The target is the bacterial ribosomal RNA large subunit methyltransferase H.

Target sequence: MKIKIISVGKAKNKHIIHMSNDYKNRIKHYTKLEEVVLKSGTNQFENEKILAHLKNDTGLVFALSEDGLSFGSNDFAKMISRVTDQISFIIGGPEGIGSEVKENCNQVIALSSMTFTHEMAQLFLLEQIYRAFTILQNKKYHK

Starting binder sequence: MTDLEKAAKEILENRPNPGVKPKGNLRFYLTVDDKYEYLRKKYSKKEIEDVIAKIADEYEKSQ

Backbone model:
Amino acid sequence: MKIKIISVGKAKNKHIIHMSNDYKNRIKHYTKLEEVVLKSGTNQFENEKILAHLKNDTGLVFALSEDGLSFGSNDFAKMISRVTDQISFIIGGPEGIGSEVKENCNQVIALSSMTFTHEMAQLFLLEQIYRAFTILQNKKYHK
Amino acid sequence: MTDLEKAAKEILENRPNPGVKPKGNLRFYLTVDDKYEYLRKKYSKKEIEDVIAKIADEYEKSQ
């Protein structure tokens, strides 16, 4: 299994970067993790770059957006466990992910109905991915 | 009509996310939804992908 995270723009807050790196290192213990950081720009530019990248993506692709399907942590872990090849998560820039990108995904999912900054959304996604693996291996991290 | 084809049509008739193309919706639910685990045990990955393509195409032509 391989997890790919496709994001627009670099994180800038050093504390978020440190926490994110800690979760990335933990996740790599369970699975391969690939990161693709696309350049920020206009919303049209960002969506075009995402679409170009998806053209060659062979995995089950999820767009992260507050209007997507919600999951509890156990259901999120179960979803991940059902995929044997690759899962790709897309995190858009400040203007979000356009409808053309969403329609070319396998699903649109939400971490929450609330809106988060790009770098907080990435941190929360990484934490939930790590939590999912601890659930699947019956670790005490998830209560 | 096979039980796989019936399931694929049921997924699209319920329109669980109309903002995602039919092929994407089908692949998501037929891959991850427990309701369809019996189909994943019965059919090969290739058979499932072939039905996804067929039923998605038929659905789009009927719209």

All structures and effects on binding described here are computed predictions, not laboratory measurements.

## Candidate 1: V20I and F28S

The binder's loop residue Val20 rests against target Gln107, while its helical Phe28 packs against target Phe62, Met79, Asn106 and Gln107. Changing both gives a large predicted loss, and the starting design remains the incumbent. No reliable binding pose emerges. Removing the aromatic ring is the more drastic change, but this pair cannot assign blame.

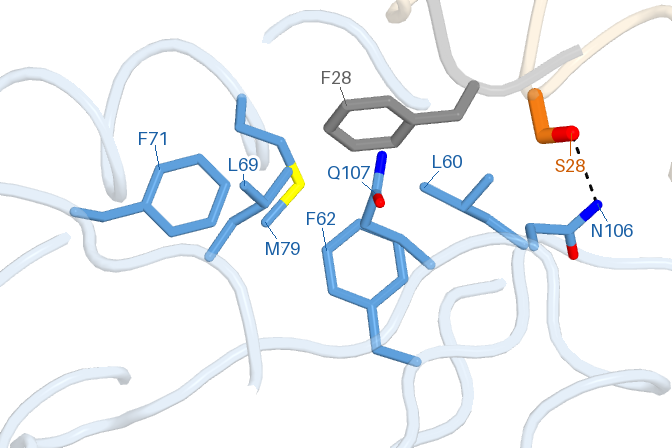
F28S near target Phe62, Met79, Asn106 and Gln107, with the old side chain gray, the new one orange and target residues blue. Dashes in these pictures mark polar contacts in a single prediction; the text goes by what most predictions agree on, which may be fewer bonds.

## Candidate 2: N17Q and F28V

Asn17, in a binder loop, hydrogen-bonds to target Gln107. It is lengthened while Phe28 shrinks to valine. The pair is predicted to destabilize the complex severely, leaving its arrangement uncertain. Valine is hydrophobic but may be too short to replace the ring, and glutamine could also disturb the hydrogen bond.

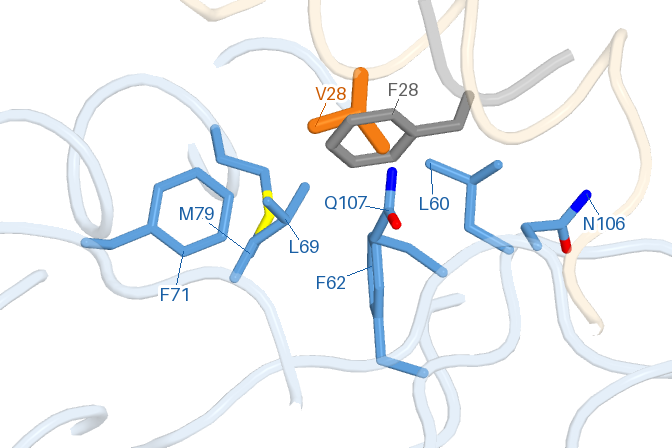
F28V beside target Phe62, Met79, Asn106 and Gln107.

## Candidate 3: G24T and N25D

In the binder's second helix, Gly24 grazes target Cys105 and Asn106, and Asn25 grazes Asn106 and Gln107. A large predicted loss follows, with no dependable pose. Threonine may crowd a close approach that glycine allows, or the new negative charge may be unwelcome.

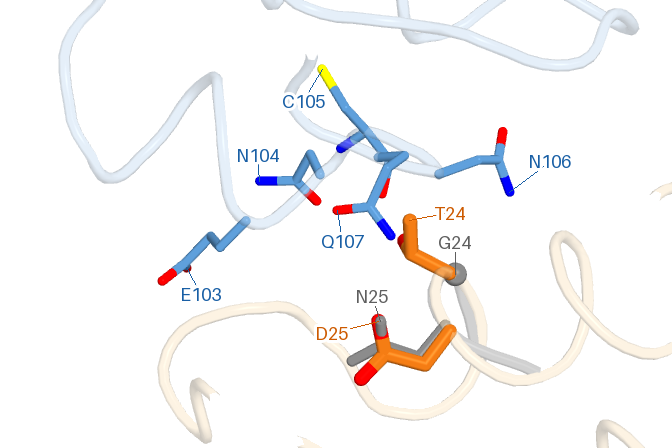
G24T and N25D overlaid on the earlier pose, near target Cys105, Asn106 and Gln107.

## Candidate 4: Y36P

The binder's loop residue Tyr36 has no lasting contact with the target. Proline here is predicted to destabilize the complex. It makes no steady contact either, but binder Glu37 loses its salt bridge to target Arg82, even as binder Val32 and Asp34 gain contacts with that arginine. Proline's restricted backbone probably repositions its neighbors.

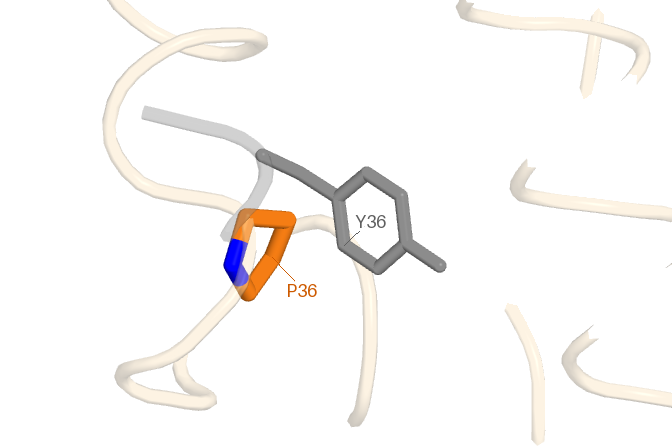
Y36P, with no target residue near enough to be drawn.

## Candidate 5: E13K and V20I

Glu13, in the binder's first helix, makes no steady target contact, and Val20 touches target Gln107. The result is a predicted gain, and this candidate becomes the incumbent. Lys13 also stays clear of the target, whereas Ile20 reaches Asn106 as well as Gln107. The extra carbon plausibly improves packing, though the charge reversal may contribute.

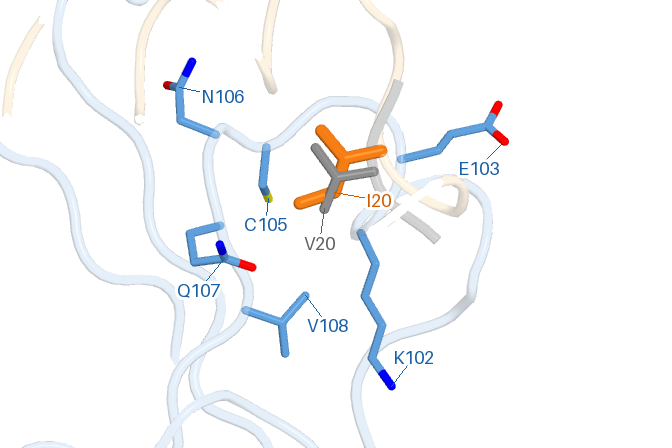
V20I beside target Asn106, Gln107 and Val108.

## Candidate 6: I20K and K21S

Binder Ile20 packs against target Asn106 and Gln107. Next to it, Lys21 lies against target Glu103, shares a backbone hydrogen bond with it, and hydrogen-bonds to Asn104. Replacing both is predicted to destabilize the complex greatly, and no convincing pose remains. Lysine may pack poorly at position 20, and serine lacks the reach and charge of Lys21.

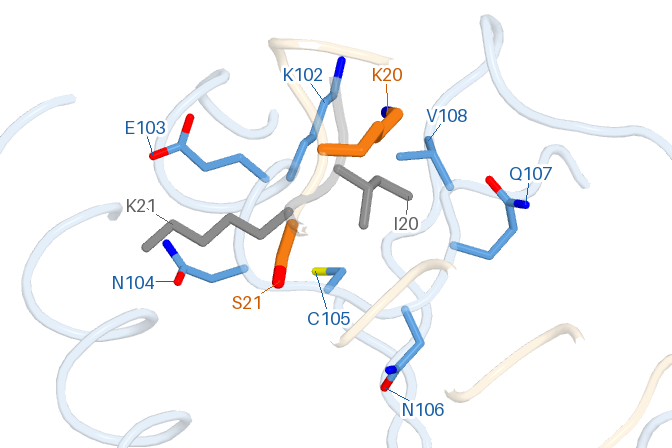
I20K and K21S overlaid on the earlier pose, near target Glu103, Asn104, Asn106 and Gln107.

## Candidate 7: P18L

Pro18 sits in a binder loop without consistently touching the target. Leucine is predicted to stabilize the complex and joins the incumbent. Leu18 packs against target Gly68, Leu69 and Val108, and binder Thr31 now meets target Leu60. The longer nonpolar side chain likely covers a hydrophobic patch that proline leaves unused.

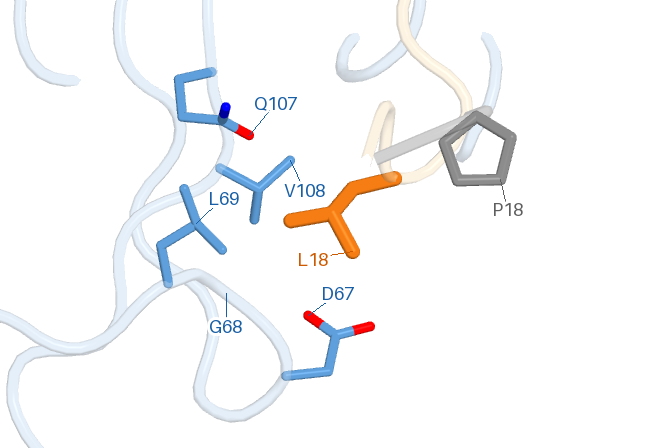
P18L near target Gly68, Leu69 and Val108, with the old binder overlaid on the new pose.

## Candidate 8: E37R

Glu37, in the binder's third helix, forms a salt bridge with target Arg82. Reversing its charge brings a large predicted loss, and the binder cannot be placed with confidence. The likely reason is that an attraction becomes a repulsion between arginines.

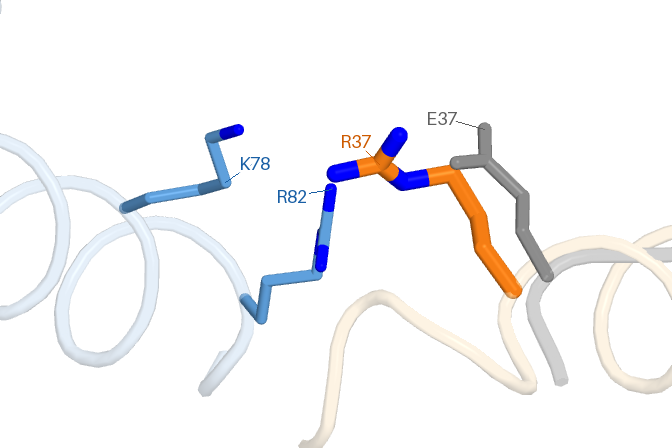
E37R overlaid on the earlier pose, near target Lys78 and Arg82.

## Candidate 9: F28Y

In the incumbent, binder Phe28 lies against target Phe62, Asn106 and Gln107. Tyrosine adds only a hydroxyl, yet it is predicted to destabilize the complex sharply. No trustworthy pose results. The site may lack either room or a hydrogen-bond partner for a polar group at the ring's tip.

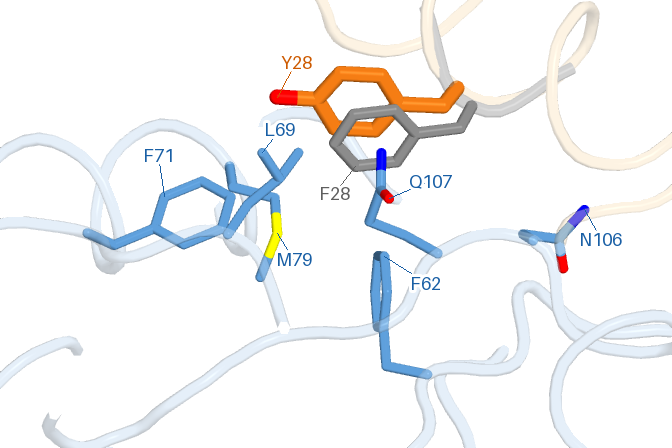
F28Y among target Phe62, Leu69, Phe71, Met79, Asn106 and Gln107.

## Candidate 10: K45L

Lys45, in the binder's fourth helix, only brushes target Asp85. With leucine, the predicted loss is large and the pose unresolved. So slight a contact does not explain this, although longer-range charge attraction or the binder's own fold could be involved.

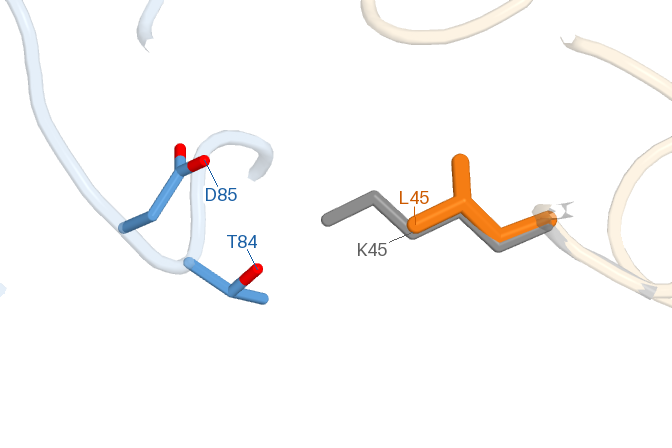
K45L overlaid on the earlier pose, near target Thr84 and Asp85.

## Candidate 11: K21T and D34A

Binder Lys21 engages target Glu103 and Asn104, while the binder's loop residue Asp34 forms salt bridges with target Lys78 and Arg82. Together the changes are predicted to destabilize the complex heavily, with no well-defined pose. Each removes a charge that complements the nearby target surface, so either or both could be responsible.

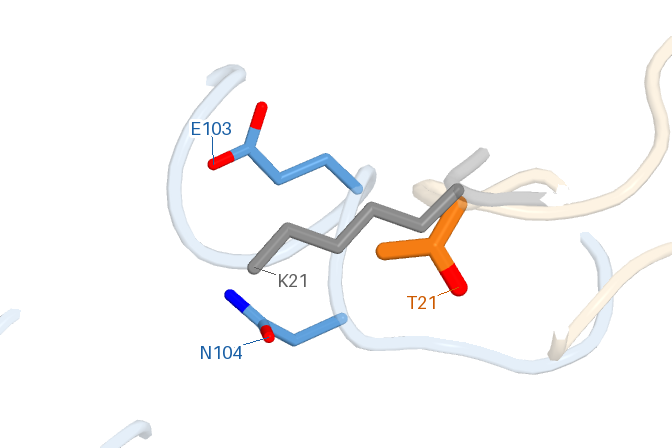
K21T overlaid on the earlier pose, beside target Glu103 and Asn104.

## Candidate 12: N25R and R40K

Binder Asn25 lightly touches target Asn106 and Gln107. Arg40, in the binder's third helix, sits near the like-charged target Arg82. This pair yields a predicted gain and becomes the incumbent.

Arg25 only skims Asn106, but Lys40 hydrogen-bonds to the backbone of Arg82. Binder Phe28 regains target Met79 and binder Tyr29 hydrogen-bonds to target Gln107, while binder Leu18 leaves target Gly68. Lysine may keep its charge better placed than arginine does, but neither change is tested alone.

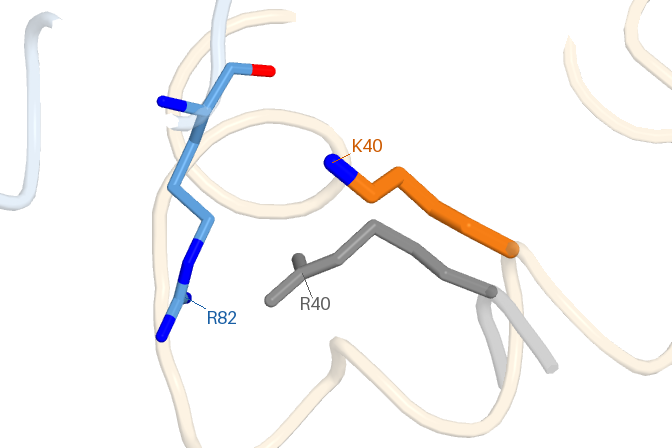
R40K beside target Arg82.

## Candidate 13: V32L and E37L

Val32, in the binder's second helix, packs against target Met79 and Arg82 and hydrogen-bonds to Arg82 through its backbone. Binder Glu37 both touches Arg82 and pairs with its charge. The two leucines give a predicted loss.

Leu32 keeps the old contacts and adds target Leu60, Phe62 and Val83, but Leu37 can only pack against Arg82. The binder's Tyr29 also loses its hydrogen bond to target Gln107, and its Asp34 loses the salt bridge to target Lys78. The added packing apparently fails to repay the lost polar interactions.

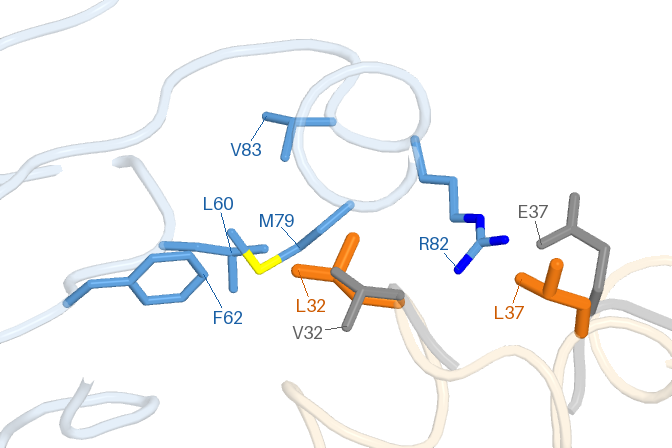
V32L and E37L with target Leu60, Phe62, Met79, Arg82 and Val83.

## Candidate 14: F28S and E37D

Binder Phe28 contacts target Phe62, Met79, Asn106 and Gln107, and binder Glu37 pairs with target Arg82. Shortening both is predicted to destabilize the complex substantially. Ser28 hydrogen-bonds to Gln107 and the Asn106 backbone but abandons Phe62 and Met79. Asp37 keeps the salt bridge without the packing, and binder Tyr29 loses its hydrogen bond. Lost hydrophobic contact is the likeliest cause.

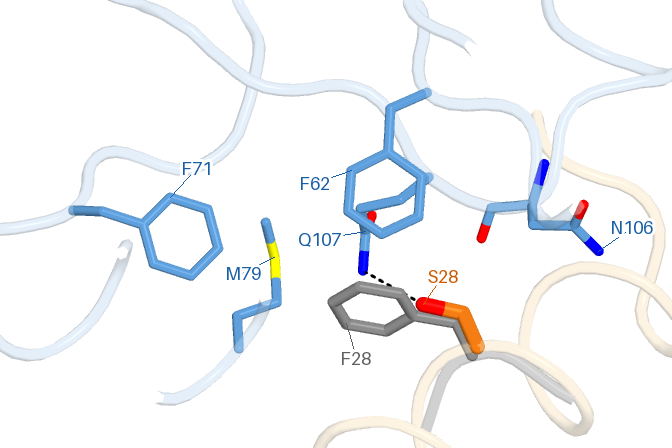
F28S near target Phe62, Met79, Asn106 and Gln107.

## Candidate 15: F28S and Y36P

Binder Phe28 again gives up its ring against target Phe62 and Met79, now alongside a change at binder Tyr36, which has no stable target contact. The outcome is a large predicted loss without a credible pose. Proline alone was unfavorable in an earlier design, so the changes may compound each other.

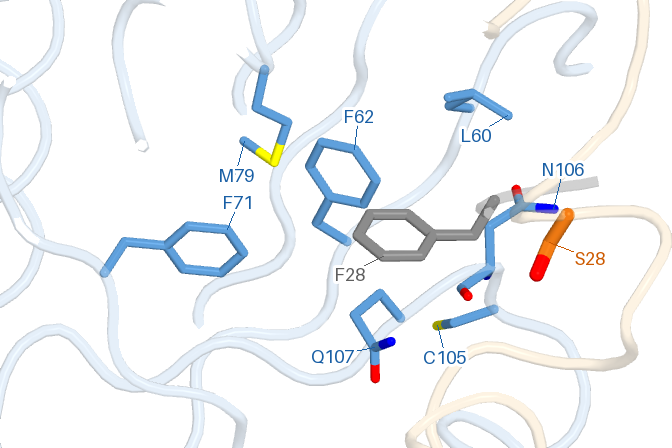
F28S overlaid on the earlier pose, among target Phe62, Met79, Asn106 and Gln107.

## Candidate 16: F28S

Here the only change removes the binder ring that touches target Phe62, Met79, Asn106 and Gln107. By itself it produces a large predicted loss. Ser28 touches Asn106 and hydrogen-bonds to its backbone, but the other ring contacts vanish. Binder Val32 stops packing against target Arg82, and binder Asp34 packs there while losing its salt bridge to target Lys78. The ring thus appears to anchor the surrounding interface.

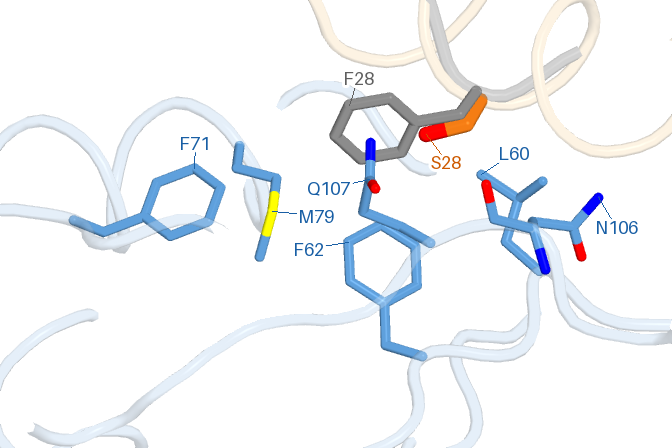
F28S with target Leu60, Phe62, Phe71, Met79, Asn106 and Gln107.

## What the target wants

The best design is candidate 12, which carries E13K, P18L, V20I, N25R and R40K. It has a confidently modelled interface and a large predicted gain over the start.

Final binder sequence: MTDLEKAAKEILKNRPNLGIKPKGRLRFYLTVDDKYEYLKKKYSKKEIEDVIAKIADEYEKSQ

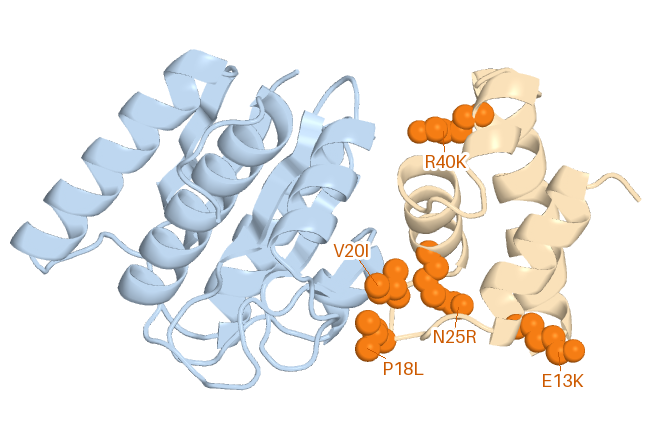
The final complex, with the target pale blue, the binder pale orange and side chains that differ from the start as orange spheres.

The predictions favor phenylalanine at binder position 28, against target Phe62, Met79, Asn106 and Gln107. Nonpolar side chains extend this core: binder Leu18 on target Leu69 and Val108, Ile20 on target residues 106 to 108, and Val32 on target Met79 and Arg82.

Around the core, they favor complementary charges, with binder Lys21 facing target Glu103 and binder Asp34 and Glu37 facing the target's Lys78 and Arg82 patch. Binder Lys40 and Gly24 add hydrogen bonds to target Arg82 and Asn106, respectively, and Tyr29 adds one to Gln107. Support for positions 20, 21, 24, 32, 34 and 40 comes from contacts and paired changes, so it is less certain.

The predictions disfavor shrinking or hydroxylating the binder's Phe28, arginine at position 37, proline at 36 and leucine at 45. They also caution against trading salt bridges for extra packing.